Side-chain edits in a minibinder against a DUF6894 domain-containing protein

The target is a DUF6894 domain-containing protein from Alphaproteobacteria.

Target sequence: MPRFFFNVHDGSEHPDAEGTELPDIAAARAYAVRYFGDLLRGDPCAFWNGEEWKMEVTDEAGLLLFSLHFHGVDSPALAPHGPTILI

Starting binder sequence: PRPYSVRVEESEEDGIHTVIIKVSIFDENGEEPREITIELISTGPLSDEEIEELLDIMFDLAEAYLKARQ

Folding the sequences together gives this model.
Amino acid sequence: MPRFFFNVHDGSEHPDAEGTELPDIAAARAYAVRYFGDLLRGDPCAFWNGEEWKMEVTDEAGLLLFSLHFHGVDSPALAPHGPTILI
Amino acid sequence: PRPYSVRVEESEEDGIHTVIIKVSIFDENGEEPREITIELISTGPLSDEEIEELLDIMFDLAEAYLKARQ
């Protein structure tokens, strides 16, 4: 089975050294969407600082096959407490 | 009624498929204080199931944001 590498950037780099064997790219996308969603749900306050979160998925040769990107846009005219920036 | 609106944008160029989902979140005053965006960029066609999962993520995050502002 082909091996896919799920590299995460959430303000720091988290390279995937081991990878995961999956049948094809469609399986890798389904896995990535679920994994990225779990990460975002696990720390929903992190994106409030305007930082982009991304996951770049490569094959064994390092070829980028697909990517996921997430960010929030925070308005200067914010809630009564002002902006909350989390790092 | 939910205090947010959703836009889904799909495109394809040179075999690269892109889906962008934007959620605009309104506070109690009806203002748009924040917009969150998720984007998937891939070779090959994307499935409706993938788009639905992305939407579920965005709705969960929008609800979490609204709770945090309470």
């Amino acid at each position: 089975m082909p091996r896919f590498f799920f590299n995460v950037h959430d303000g720091s780099e988290h390279p995937d050294a081991e990878g995961t064997e999956l049948p094809d790219i469609a399986a890798a996308r389904a896995y990535a969407v679920r994994y990225f969603g779990d990460l975002l749900r696990g720390d929903p306050c992190a994106f409030w600082n305007g930082e982009e979160w991304k996951m770049e998925v490569t094959d064994e040769a390092g070829l980028l096959l697909f990517s996921l990107h997430f960010h929030g846009v925070d308005s200067p005219a914010l809630a009564p407490h002002g902006p909350t920036i989390l790092i | 009624p939910r205090p947010y609106s959703v836009r889904v944008e799909e495109s394809e160029e040179d075999g690269i498929h892109t889906v962008i989902i934007k959620v605009s979140i309104f506070d109690e005053n009806g203002e748009e204080p924040r917009e969150i965006t998720i984007e998937l960029i891939s070779t090959g066609p994307l499935s409706d199931e993938e788009i639905e999962e992305l939407l579920d993520i965005m709705f969960d995050l929008a609800e979490a944001y609204l709770k945090a502002r309470q």

All structures and binding outcomes described here are computed predictions, with no experimental measurement behind them.

The first candidate makes the edits I38M and S42Y in the binder's third strand, where Ile38 rests against target Phe36 and Phe70, and Ser42 hydrogen-bonds to target Arg29. Assuming the binder acquires both, the complex is predicted to be about as stable as before, so the starting design remains the running best. Met38 trades target Phe36 for Trp48, and Tyr42 meets target Arg29, Phe66 and Leu68. The pose shifts and a backbone bond to target Val73 is lost, so gains and losses may cancel.

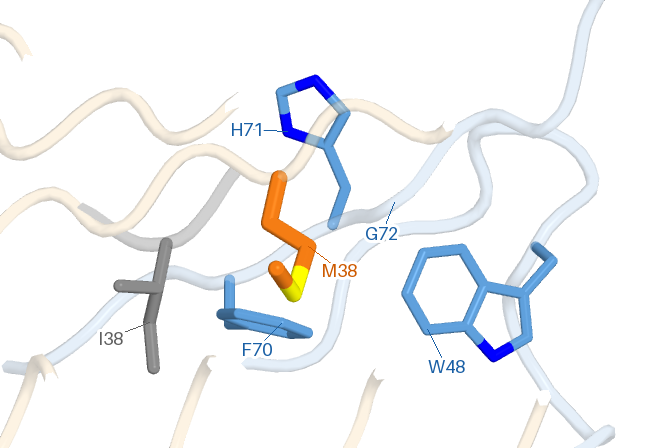
I38M near target Trp48 and Phe70, with the old binder laid onto the new pose, the old side chain gray, the new one orange and target residues blue. Only one of the repeated predictions is pictured each time, with dashes for its possible hydrogen bonds; some don't hold up in repeat predictions, and the text doesn't count them.

The next candidate carries R34K, I36L and E39S on the same strand. Arg34 touches target Trp48 and forms a salt bridge with target Asp74, Ile36 contacts target Phe47 and Phe70, and Glu39 pairs its backbone with target His69. Computationally, this binder compares favorably with the running best, and all three edits are kept. Those contacts persist, and binder Leu61 now reaches target Arg41, but such similar interfaces do not reveal which edit helps.

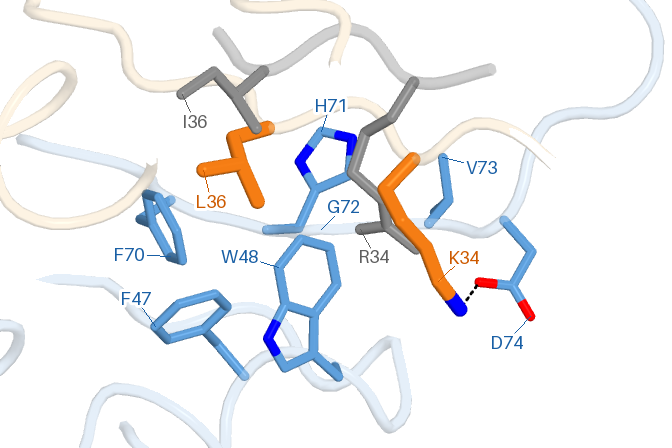
R34K and I36L beside target Phe47, Trp48, Phe70 and Asp74.

I38M returns with Y65F, which alters a binder helix residue lying against target Trp48; Ile38 still contacts target Phe36 and Phe70. With these installed, the design is expected to prove an inferior binder and is set aside. Both new residues keep their partners, although binder Ser42 loses contact with target Phe66. Methionine's flexibility or the missing tyrosine hydroxyl could be responsible.

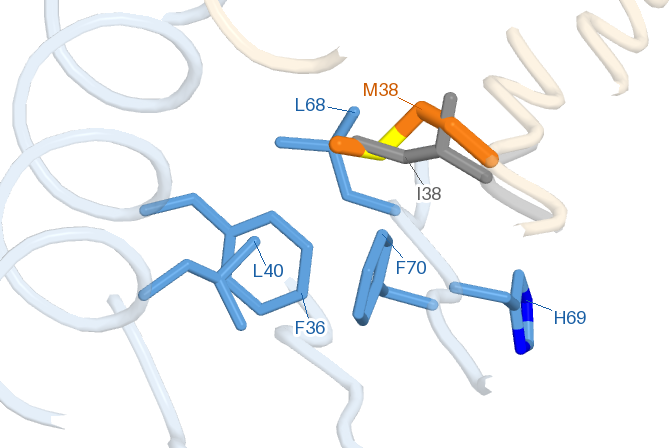
I38M among target Phe36, Leu40, Leu68 and Phe70.

Another candidate pairs Y4I with S42Y. Tyr4, in the binder's first strand, grazes target Ile87, while Ser42 bonds to target Arg29 and touches target Phe66. Should the binder acquire these edits, the modelled complex is far less stable, and neither is kept. Ile4 finds no lasting partner, and Tyr42 retains both neighbors without the hydrogen bond. The pose shifts again, suggesting that a ring is hard to accommodate at position 42.

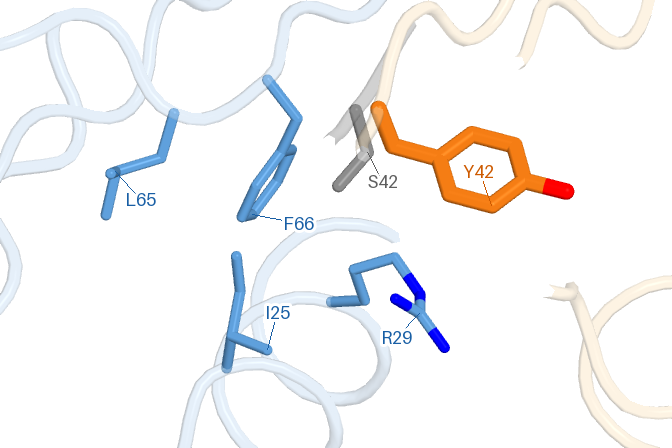
S42Y near target Ile25, Arg29, Leu65 and Phe66.

P1V, E53D and M58V come together. The binder's terminal Pro1 touches target Ile87, and its helix residues Glu53 and Met58 touch target Val33 and Phe70, respectively. In the computation, this candidate binds less favorably than the running best and is dropped. Neither valine holds a target contact, and Asp53 only brushes target Val33, so the shorter helix side chains probably lack the necessary reach.

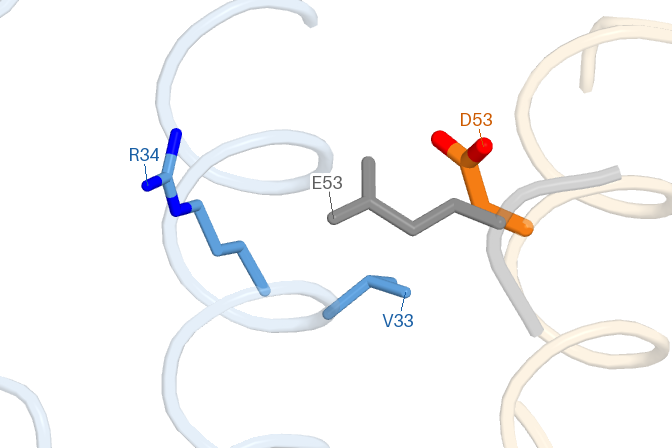
E53D beside target Val33 and Arg34.

S5V and E50D alter binder Ser5, which has no regular target partner, and helix residue Glu50, which forms a salt bridge with target Arg29. With both installed, the design is predicted to be an equivalent binder, and the running best stands. The shorter Asp50 loses the bridge, and Val5 remains unengaged. New hydrogen bonds from binder Thr43 to target Arg29 and Leu65 may compensate.

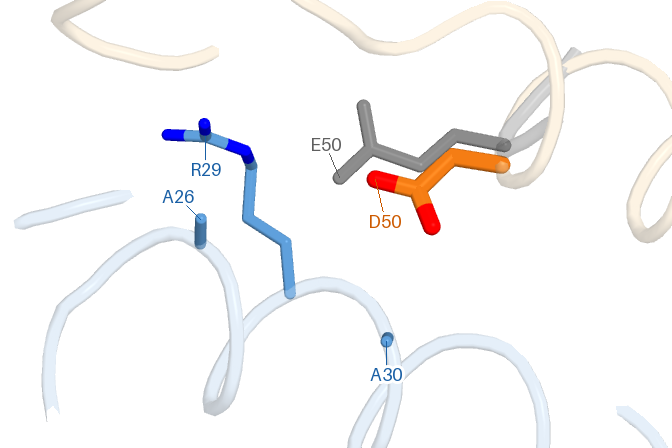
E50D near target Ala26, Arg29 and Ala30.

The following candidate combines R2P and K34L. Binder Arg2 shares a backbone hydrogen bond with target Ile87, and Lys34 engages target Trp48 and Asp74. Assuming these edits are made, the complex is expected to be about as stable as before, and they are not adopted. Pro2 loses the bond, while Leu34 lies along target Gly72, Val73 and Asp74, perhaps offsetting the lost salt bridge through packing.

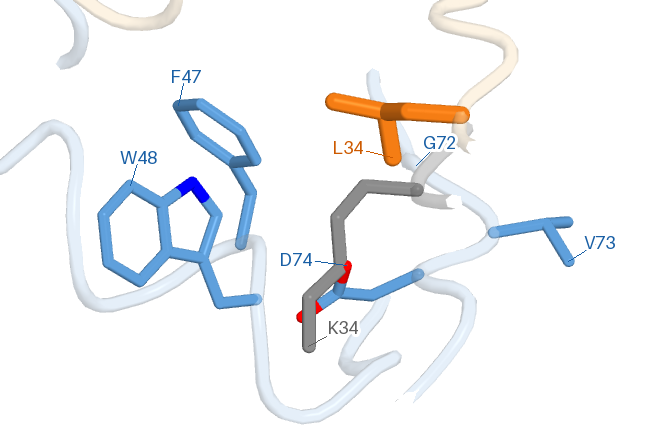
K34L beside target Trp48, Gly72, Val73 and Asp74.

K34R and L36M change the binder lysine that bridges to target Asp74 and the leucine touching target Phe47 and Phe70. Computationally, this candidate binds comparably to the running best, which is retained. Arg34 preserves the bridge and Met36 additionally reaches target Trp48. The strand appears to tolerate either positive residue at 34 and more than one nonpolar shape at 36.

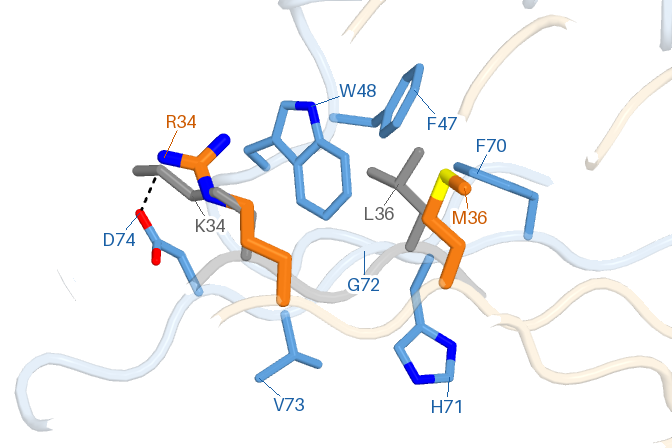
K34R and L36M with target Phe47, Trp48, Phe70 and Asp74.

P33E and A42's precursor edit, S42A, fall at opposite ends of the binder's third strand. Pro33 pairs its backbone with target Ser75 and touches target Pro76, while Ser42 contacts target Arg29 and Phe66. With both installed, the design is predicted to be a superior binder and becomes the running best. Glu33 keeps the backbone bond, Ala42 rests against target Arg29, and the backbone of binder Thr43 now bonds to that arginine. A small residue at 42 may help the adjoining loop settle, though neither edit is tested alone.

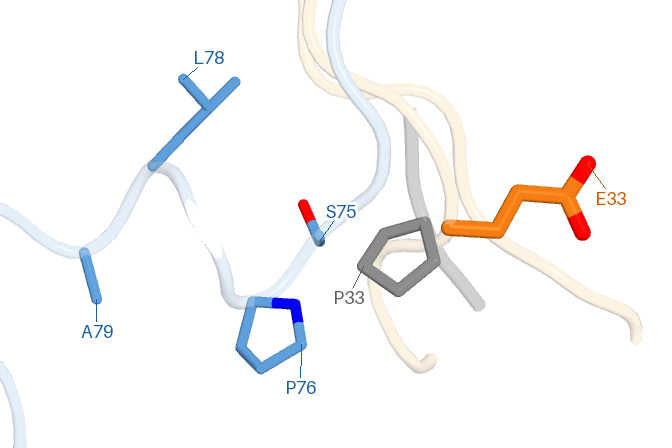
P33E near target Ser75, Pro76, Leu78 and Ala79.

K34P and E35P follow. Binder Lys34 now contacts target Trp48, Val73 and Asp74, and Glu35 pairs its backbone with target Val73. If the binder acquires both prolines, the modelled complex is far less stable, and they are discarded. The pose shifts, Pro34 moves to target Ser75 and Pro76, and backbone pairing with target His71 and Val73 disappears. Proline has no amide hydrogen and restricts the backbone, which probably disrupts the pairing of the two strands.

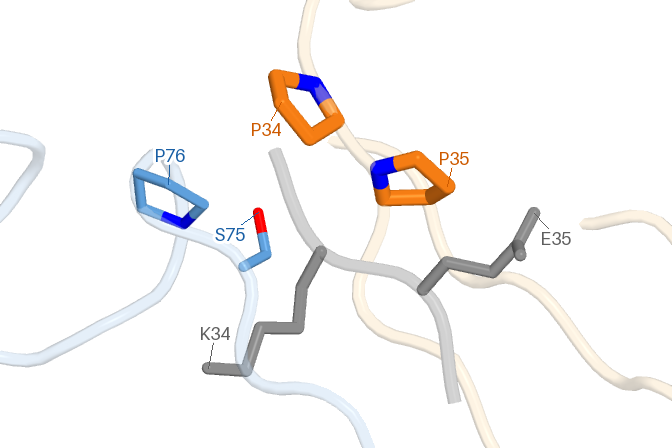
K34P and E35P near target Ser75 and Pro76, with the old binder laid onto the new pose.

The next candidate carries S39E, D60E and L61E. Binder Ser39 pairs with target His69, Asp60 forms a salt bridge with target Arg41, and Leu61 sits among target Leu40, Phe47 and Phe70. Its computed binding is far poorer than that of the running best, which stays. The backbone bond and salt bridge survive, but Glu61 leaves both phenylalanines and hydrogen-bonds to target Trp48. Placing a charge in this nonpolar patch is the likeliest cost.

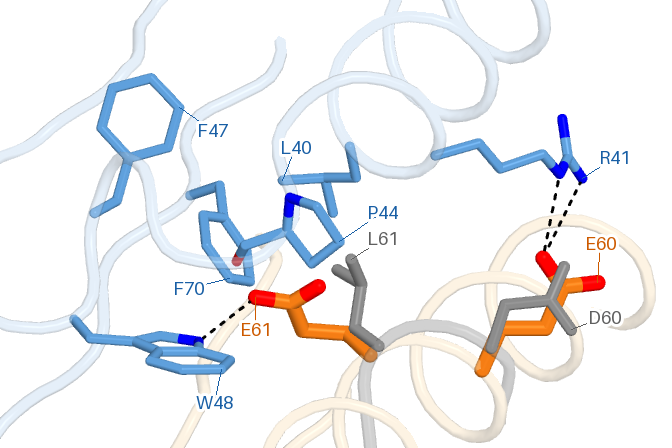
L61E and D60E among target Leu40, Arg41, Phe47, Trp48 and Phe70.

A42W and D56E replace binder Ala42, which touches target Arg29, and Asp56, which skims target Arg41. With these installed, the design is expected to be a much inferior binder and is not kept. Glu56 remains peripheral, whereas Trp42 meets target Leu68 and the strand slips, so that binder Glu35 pairs with target Ser75 instead of Val73. Bulk at position 42 plausibly forces this change of register.

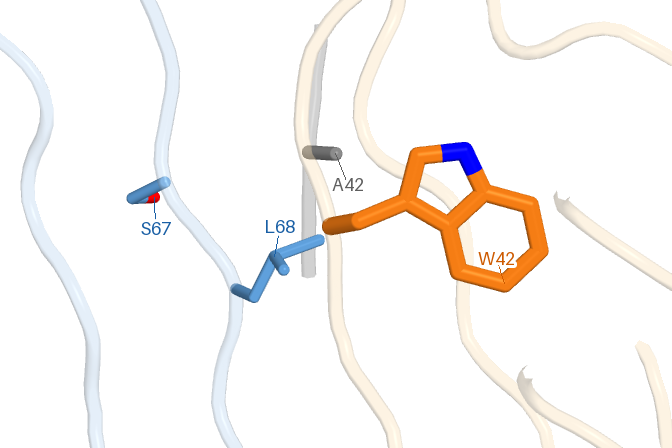
A42W beside target Ser67 and Leu68, with the old binder laid onto the new pose.

Another candidate combines K34L, E35R and L54M. Binder Lys34 bridges to target Asp74 and bonds to the backbone of target Trp48, Glu35 pairs with target Val73, and Leu54 contacts target Val33. Assuming all three edits, the complex is predicted to be far less stable, and the running best holds. Leu34 loses both polar interactions, Arg35 keeps the pairing, and Met54 scarcely reaches target Val33. Since K34L was tolerated in an earlier design, the other edits may matter more, although the contacts cannot settle this.

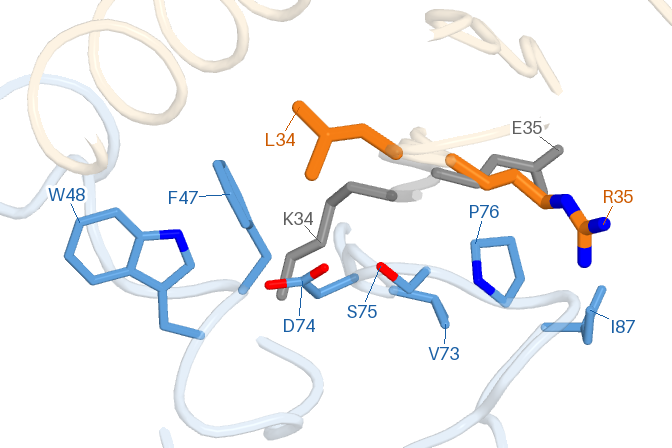
K34L and E35R near target Trp48, Val73, Asp74 and Ser75.

S39D, Y65M and A68L affect the binder serine paired with target His69 and two helix residues touching target Trp48. Computationally, this candidate compares unfavorably with the running best and is set aside. Asp39 keeps the pairing, Met65 contacts target Phe47 and Trp48, and Leu68 moves to target Cys45. Binder Lys34 loses contact with target Val73, but no single change clearly explains the decline.

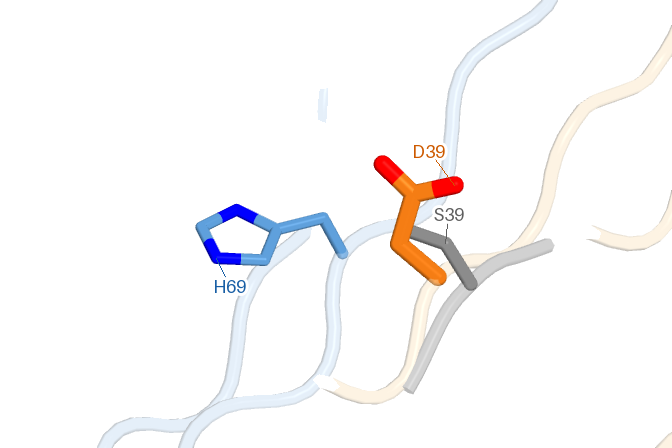
S39D beside target His69.

I41T and E49D alter binder Ile41, whose backbone pairs with target Ser67, and helix residue Glu49, which has no persistent target contact. With both installed, the design is modelled as an equivalent binder, and neither is carried forward. Thr41 maintains the pairing and Asp49 stays unengaged. Threonine, branched like isoleucine, probably suits the strand similarly well.

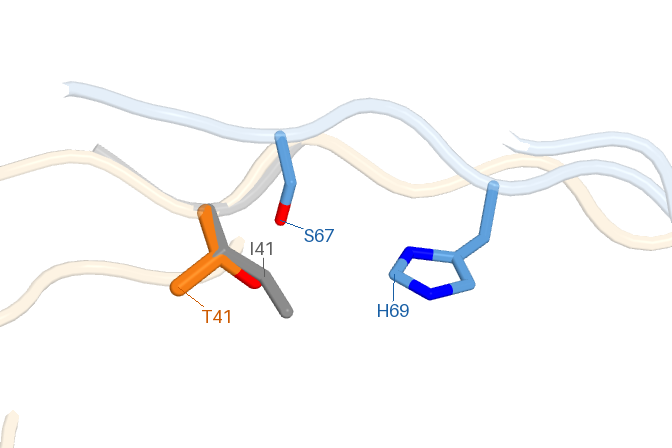
I41T with target Ser67 and His69.

F26Y and L46A change Phe26, a residue in the binder's second strand without a regular target partner, and loop residue Leu46, which grazes target Arg29. Assuming the binder acquires both, the complex is predicted to be more stable, and this becomes the running best. Tyr26 and Ala46 engage the target no more than their predecessors, and binder Ala42 eases away from target Arg29. The contacts do not explain the gain.

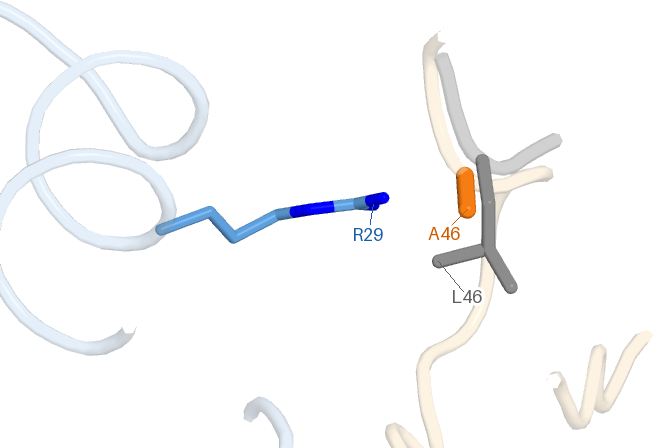
L46A near target Arg29.

L36H, A42V and T43Y are made together. Binder Leu36 rests on target Phe70, while Ala42 and Thr43 make only glancing contacts around target Leu65. In the computation, this candidate binds far less favorably than the running best and is dropped. His36 lies among target Phe47, Trp48 and Phe70, Val42 meets target Arg29, and Tyr43 meets target Leu65. Burying a polar histidine or crowding the strand's end may outweigh the added contacts.

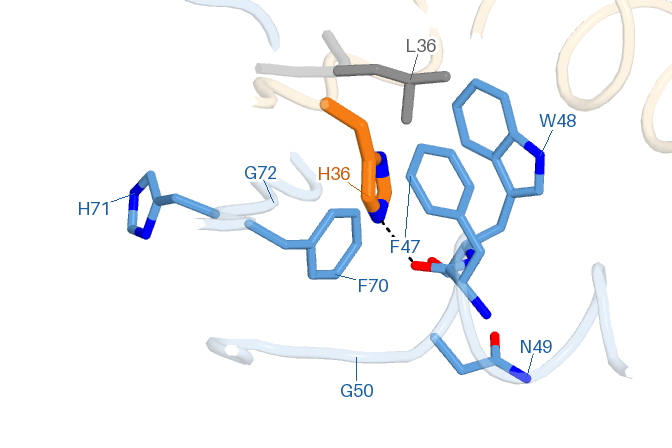
L36H among target Phe47, Trp48 and Phe70.

L54N and I57L lie in the binder helix, where Leu54 touches target Val33 and Ile57 touches target Gly37 and Arg41. With these installed, the design is expected to be a far weaker binder and is not retained. Leu57 keeps those partners and adds target Leu40, but Asn54 hardly reaches target Val33. Weakened nonpolar packing at 54 is a likely cause, consistent with the methionine variant.

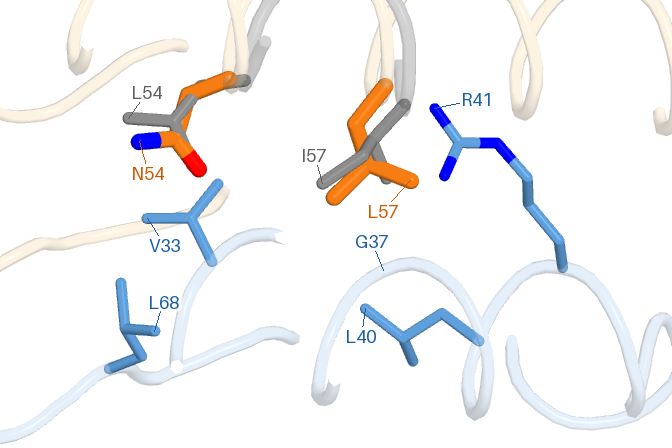
I57L and L54N near target Val33, Gly37, Leu40, Arg41 and Leu68.

K34R and I38A replace binder Lys34, which contacts target Trp48, Val73 and Asp74, and Ile38, which lies against target Phe36 and Phe70. Should the binder acquire both, the predicted complex is far less stable, and the running best is unchanged. Arg34 retains its partners, whereas Ala38 only skims target His69 and Phe70. Because arginine was tolerated earlier, a gap left at position 38 is the more probable cause.

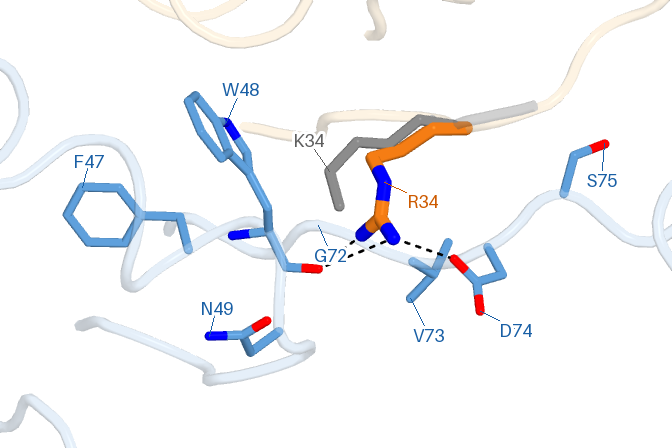
K34R beside target Trp48, Val73 and Asp74.

The best design overall carries F26Y, P33E, R34K, I36L, E39S, S42A and L46A. It is predicted to bind far better than the starting design, with a confidently modelled interface.

Final binder sequence: PRPYSVRVEESEEDGIHTVIIKVSIYDENGEEEKELTISLIATGPASDEEIEELLDIMFDLAEAYLKARQ

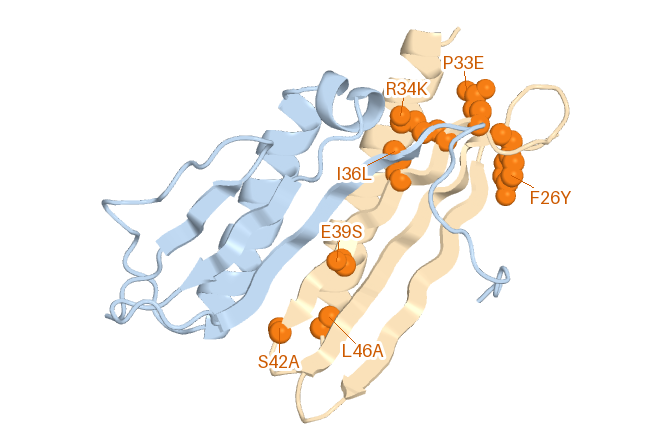
The final complex, with the target pale blue, the binder pale orange and side chains that differ from the start shown as orange spheres.

The predictions favor a binder whose strand residues 33, 35, 37, 39 and 41 pair through their backbones with target Ser75, Val73, His71, His69 and Ser67. Several of these positions accept different side chains, while those between them supply much of the fit: a nonpolar residue at 36, isoleucine at 38 and leucine at 40 cover target Phe70, Phe36 and Leu68. Lysine or arginine at 34 complements target Asp74, although that bridge is not always required.

On the binder helix, the favored designs keep Leu54, Ile57, Met58, Leu61 and Tyr65 against the largely nonpolar target surface that includes Val33, Leu40, Phe47, Trp48 and Phe70. Acidic residues at binder positions 50 and 60 meet target Arg29 and Arg41, and position 42 stays small. Although the edits come in groups and individual effects are inferred, the predictions argue against prolines at 34 and 35, aromatic bulk at 42, shortened side chains at 38 and 58, and polar or charged residues at 36, 54 and 61.